The target was the protein with UniProt accession Q0ATU2.

Target sequence: MLDKKARIRTSREYRNVFEKGKRLSGRFLIIYYVENALDNNRFGFITNKKIGMAVIRNRIKRQLRAIVREYQGQVKNKHDIVLVARAGIGKSSFEGMEKDYIAIMKKAGLFARNANKID

Starting antibody Fv, numbered sequentially along each chain: VH: QVQLVQSGAEVKKPGASVKVSCKASGYTFTSYDINWVRQATGQGLEWMGWMNPYSGNTGYAQKFQGRVTMTRNTSISTAYMELSSLRSEDTAVYYCARDLSYYQTSYFDYWGQGTTVTVSS VL: QSVLTQPPSVSAAPGQKVTISCSGSSSNIGDNYVSWYQQLPGTAPKLLIYDNDKRPSGIPDRFSGSKSGTSATLGITGLQTGDEADYYCGTWDSSLSAEYVFGGGTKLTVL

However plausible they seem, all structures and binding effects here were computed, not measured.

The first variant changed heavy-chain S to A at position 101 and Q to E at position 104. By the score, it was just as poor as the starting design. Neither could be placed reliably on the target, so there were no contacts to compare, and the start remained the running best.

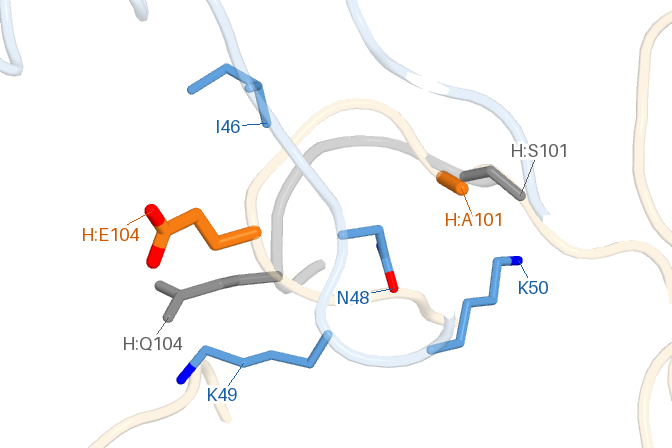
Heavy-chain S to A at position 101 and Q to E at position 104 near target I46, N48, K49 and K50, with the old binder laid onto the new pose (old side chains gray, new ones orange, target blue). Here and below, any dashes link polar atoms that lie close in one sampled model; the text counts only contacts that most of the models share.

Next came heavy-chain S to G at position 31 and N to E at position 57. This pair was far superior by the score and became the running best. A defined pose emerged, with the G31 backbone in CDR-H1 hydrogen-bonded to target R23. In CDR-H2, E57 lay against target G88 and K91 and formed a salt bridge with the lysine. An acid plausibly suited this basic surface, but either replacement could have driven the gain.

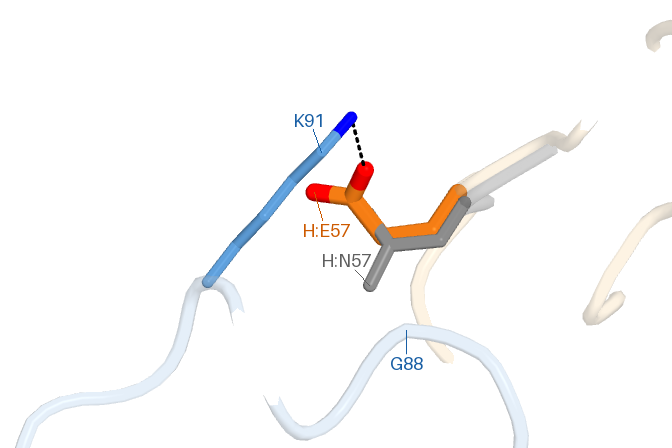
Heavy-chain N to E at position 57 beside target G88 and K91, with the old binder laid onto the new pose.

Changing heavy-chain E to Y at position 57 and L to Y at position 100 was predicted to be tolerated, without displacing the running best. Y57 gave up the salt bridge but kept contact with target G88 and K91 and reached F28, perhaps trading charge attraction for aromatic packing. In CDR-H3, Y100 only grazed target R23 and Y32, as leucine had.

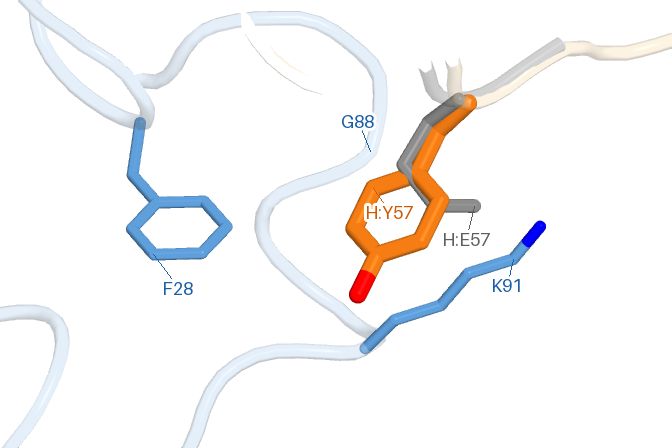
Heavy-chain E to Y at position 57 with target F28, G88 and K91.

Heavy-chain L to Y at position 100 was then paired with Q to E at position 104. The variant was probably inferior by the score and was dropped. Both positions stayed marginal, with Y100 brushing target Y32 and E104 brushing target I46 and N48. Any cost may have arisen elsewhere, since heavy-chain E57 lost its packing against target K91 and heavy-chain S106 its hydrogen bond to target K50.

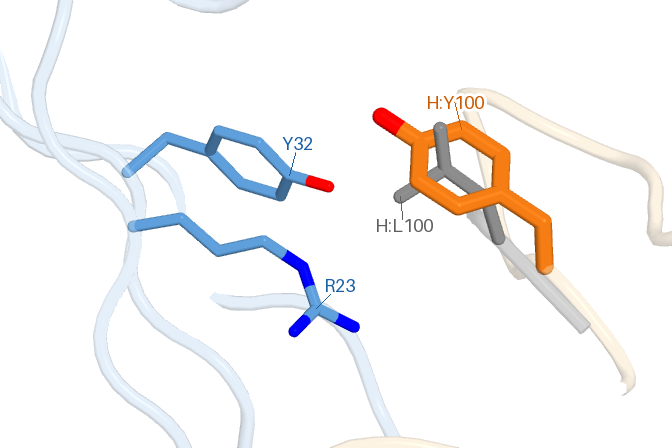
Heavy-chain L to Y at position 100 near target R23 and Y32.

Another variant combined heavy-chain E to D at position 57 with light-chain S to D at position 94. It was expected to reduce affinity sharply and was discarded. The shorter D57 lost the salt bridge to target K91 and only skimmed F28 and G88. In CDR-L3, D94 formed salt bridges with target K49 and R57, where serine had hardly reached K49. These apparently could not offset the losses, which included the backbone hydrogen bond from heavy-chain S101 to target Y32 and the packing of heavy-chain Y103 against target R15 and I46.

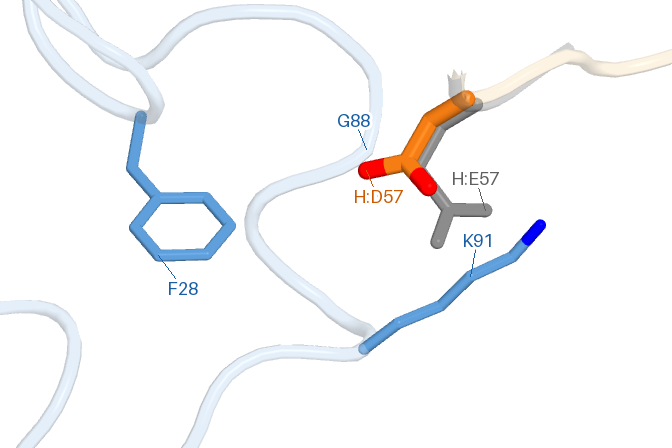
Heavy-chain E to D at position 57 with target F28, G88 and K91.

Three heavy-chain replacements followed: G to S at position 31, E to D at position 57 and Q to E at position 104. The calculation strongly disfavored them, and none was kept. S31 retained the backbone hydrogen bond to target R23 and added one to S25, while E104 remained peripheral. D57 rested on target G88 but no longer engaged K91. Losing that salt bridge or glycine's backbone freedom might have mattered, but the effects could not be separated.

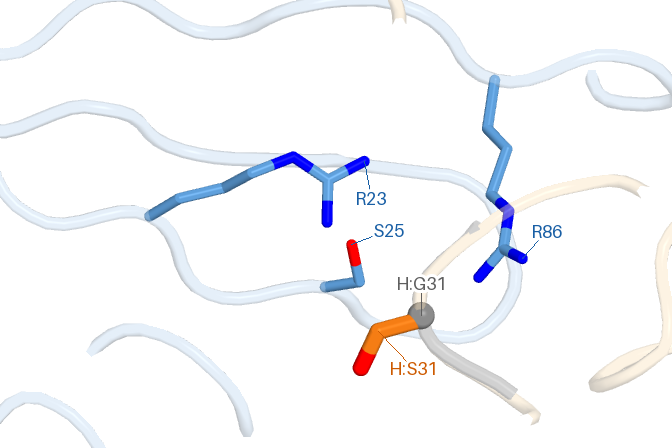
Heavy-chain G to S at position 31 near target R23, S25 and R86.

On its own, light-chain D to N at position 53 was expected neither to help nor to hurt, so the running best stood. Neither residue made lasting contact from this CDR-L2 site. Elsewhere, heavy-chain W50 settled against target G88 and heavy-chain E57 lost its salt bridge to target K91, suggesting that this bridge was dispensable.

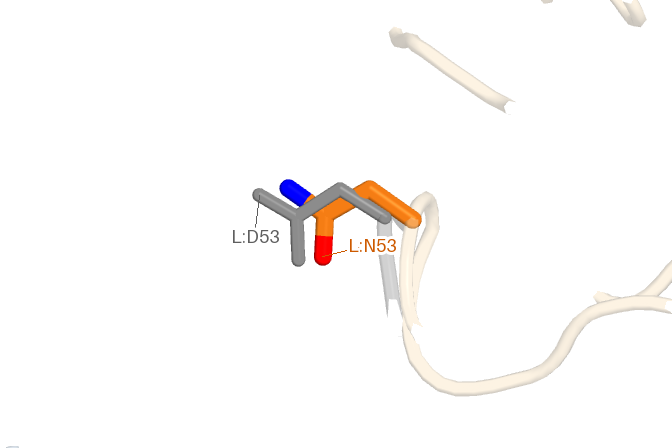
Light-chain D to N at position 53, with no target residue close enough to be drawn.

Light-chain N to T at position 32 and K to R at position 54 were together predicted to be slightly advantageous, and both entered the running best. T32 in CDR-L1 packed against target K49, which asparagine had only brushed. K54 had sat near the like-charged target R15, whereas R54 formed a salt bridge with target E19, perhaps through arginine's longer reach. Heavy-chain W50 also gained contact with target G88.

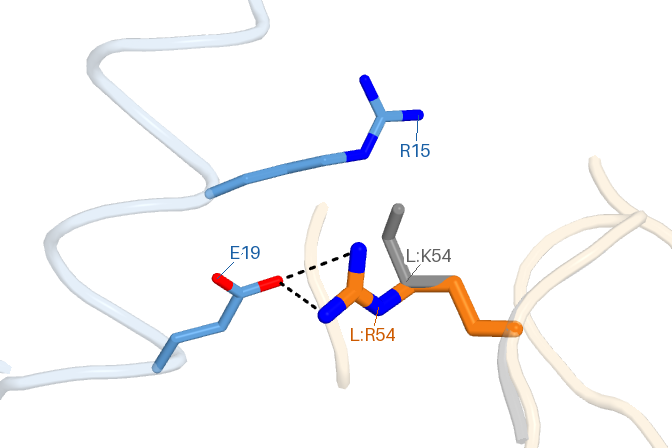
Light-chain K to R at position 54 beside target R15 and E19.

The next variant carried heavy-chain E to D at position 57, plus light-chain S to D at position 94 and S to N at position 97. It was about level by the score and was not adopted. D57 again lost the bridge to target K91, D94 again paired with target K49 and R57, and position 97 stayed out of steady contact. Heavy-chain Y102 lost its hold on target R15 and E19, while heavy-chain Y103 gained a hydrogen bond to target S11. The contacts did not clearly explain why the same two aspartates had fared so much worse earlier.

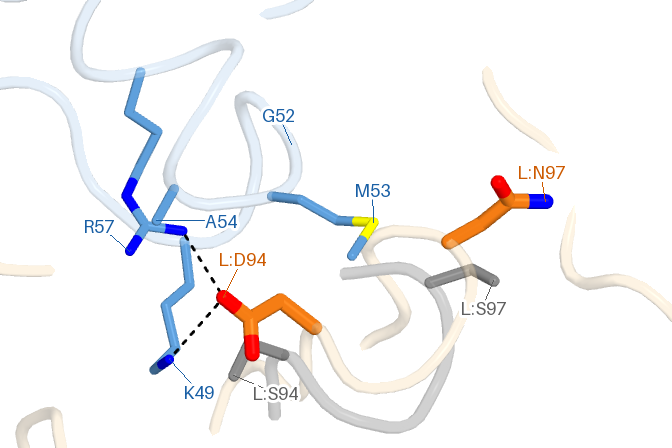
Light-chain S to D at position 94 and S to N at position 97 near target K49, M53 and R57.

Heavy-chain L to Y at position 100 and S to D at position 101, with light-chain L to P at position 96, left predicted affinity about unchanged, and the running best stayed. D101 kept serine's backbone hydrogen bond to target Y32 and added a salt bridge to K50, a hydrogen bond to N48 and packing against I30 and V84. Y100 and P96 made only glancing contacts, and light-chain T32 came away from target K49. Extra contacts evidently did not guarantee a predicted gain.

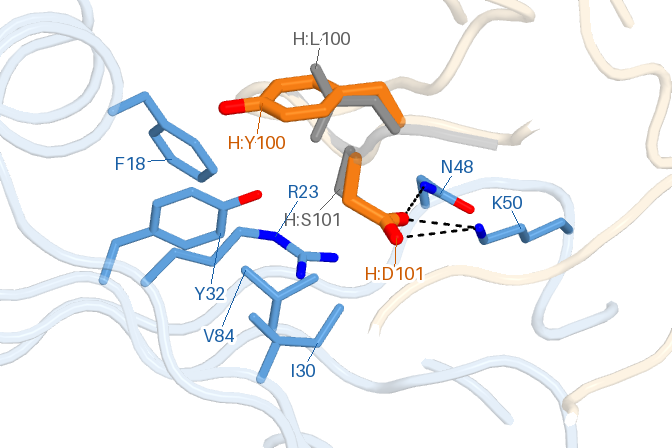
Heavy-chain L to Y at position 100 and S to D at position 101 among target F18, R23, I30, Y32, N48, K50 and V84.

Changing light-chain T to S at position 32 and R to K at position 54 was predicted to be tolerated, though neither replacement was carried forward. S32 packed against target K49 as threonine had. K54 lost the salt bridge to target E19 and sat near R15 again. The bridge therefore seemed to contribute little, and packing at position 32 may have mattered more in the earlier gain.

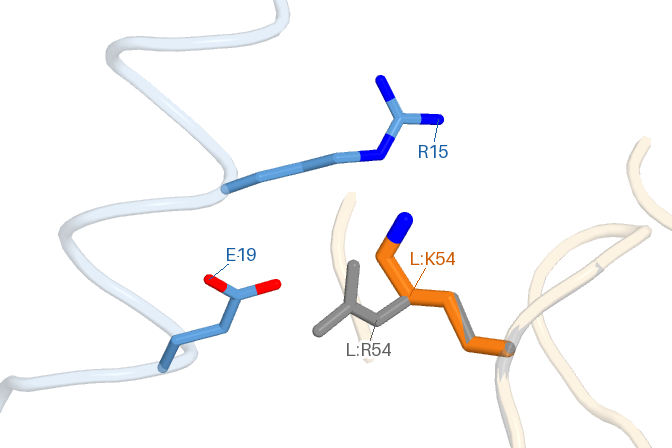
Light-chain R to K at position 54 beside target R15 and E19.

A single replacement, heavy-chain G to N at position 31, was expected to hurt binding and was rejected. N31 preserved the backbone hydrogen bonds that glycine now made to target R23 and S25, and added packing against S25. However, heavy-chain Y102 and Y103 lost their packing against target R15 and I46, respectively, as did light-chain T32 against target K49. A side chain here may have nudged the binder out of position, consistent with the earlier serine variant.

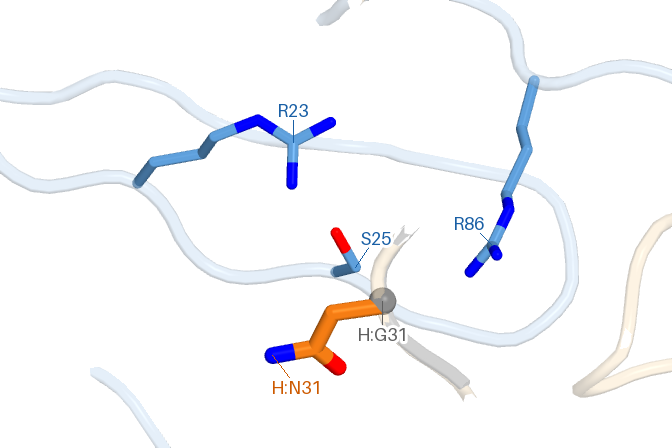
Heavy-chain G to N at position 31 near target R23, S25 and R86.

Four replacements then came together: heavy-chain S to A at position 55, S to D at position 101 and Y to V at position 110, and light-chain S to D at position 94. The calculation slightly favored this variant, making it the running best. D101 exchanged the backbone hydrogen bond to target Y32 for salt bridges with R23 and K50 and packing against V84. D94 added bridges to target K49 and R57. A55 lay against target R27 as serine had, position 110 still made no steady contact, and heavy-chain E57 switched its bridge from target K91 to R27. Better charge matching was a plausible cause, although neither aspartate was tested alone.

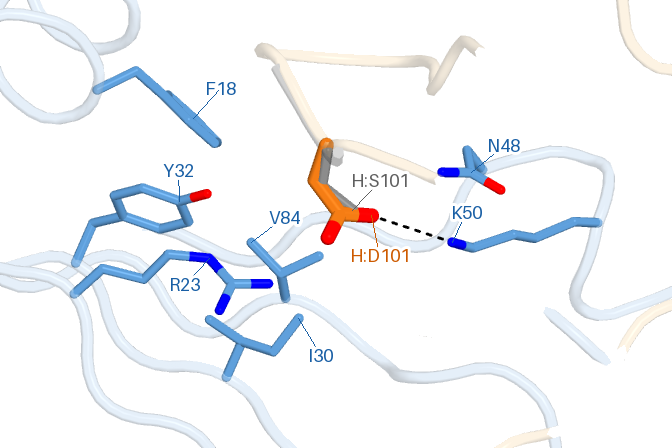
Heavy-chain S to D at position 101 with target R23, Y32, K50 and V84 among its neighbors.

Heavy-chain N to D at position 52 was predicted to be severely damaging and was not kept. From CDR-H2, N52 had hydrogen-bonded to the backbone of target R27 and A87, and had both bonded to and packed against R86. D52 replaced all this with a salt bridge to R86. Aspartate lacks asparagine's hydrogen-bond-donating amide, which probably explained the lost network. Heavy-chain W50 also lost contact with target G88, and heavy-chain D101 with target K50 and V84.

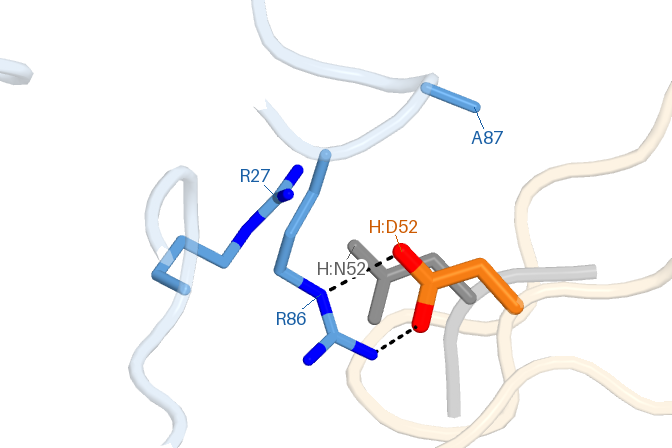
Heavy-chain N to D at position 52 with target R27, R86 and A87.

The best design overall was the four-replacement variant, far superior to the start by the score and with a confidently modelled interface. It had accumulated heavy-chain G31, A55, E57, D101 and V110, and light-chain T32, R54 and D94.

Final sequence: VH: QVQLVQSGAEVKKPGASVKVSCKASGYTFTGYDINWVRQATGQGLEWMGWMNPYAGETGYAQKFQGRVTMTRNTSISTAYMELSSLRSEDTAVYYCARDLDYYQTSYFDVWGQGTTVTVSS VL: QSVLTQPPSVSAAPGQKVTISCSGSSSNIGDTYVSWYQQLPGTAPKLLIYDNDRRPSGIPDRFSGSKSGTSATLGITGLQTGDEADYYCGTWDDSLSAEYVFGGGTKLTVL

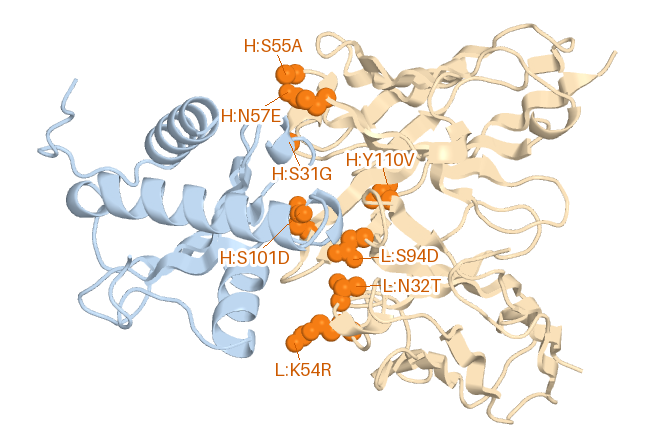
The whole final complex, with the target pale blue, the binder pale orange and side chains that differ from the start shown as orange spheres.

Overall, the predictions favored well-placed acids against this basic target. Heavy-chain D33 paired with target R86, E57 with target R27 or K91, D99 with target K50, and D101 with target R23 and K50. Light-chain D31 and D94 met target K49, and light-chain D51 met target R15. Aromatic residues supplied much of the packing: heavy-chain Y102 and Y103 along the target helix from S11 to E19, heavy-chain W50 and Y54 on target loops, and light-chain W92 on target K49 and K50. Most of these positions were never varied, so their importance was inferred from contacts.

The clearest predicted preferences were for glycine at heavy-chain position 31 and asparagine at heavy-chain position 52. Less firmly, the calculation favored glutamate or tyrosine over aspartate at heavy-chain position 57, and a small hydroxyl side chain at light-chain position 32. It argued against adding bulk at heavy-chain position 31 and, above all, against trading an amide's hydrogen bonds to the target backbone for another salt bridge.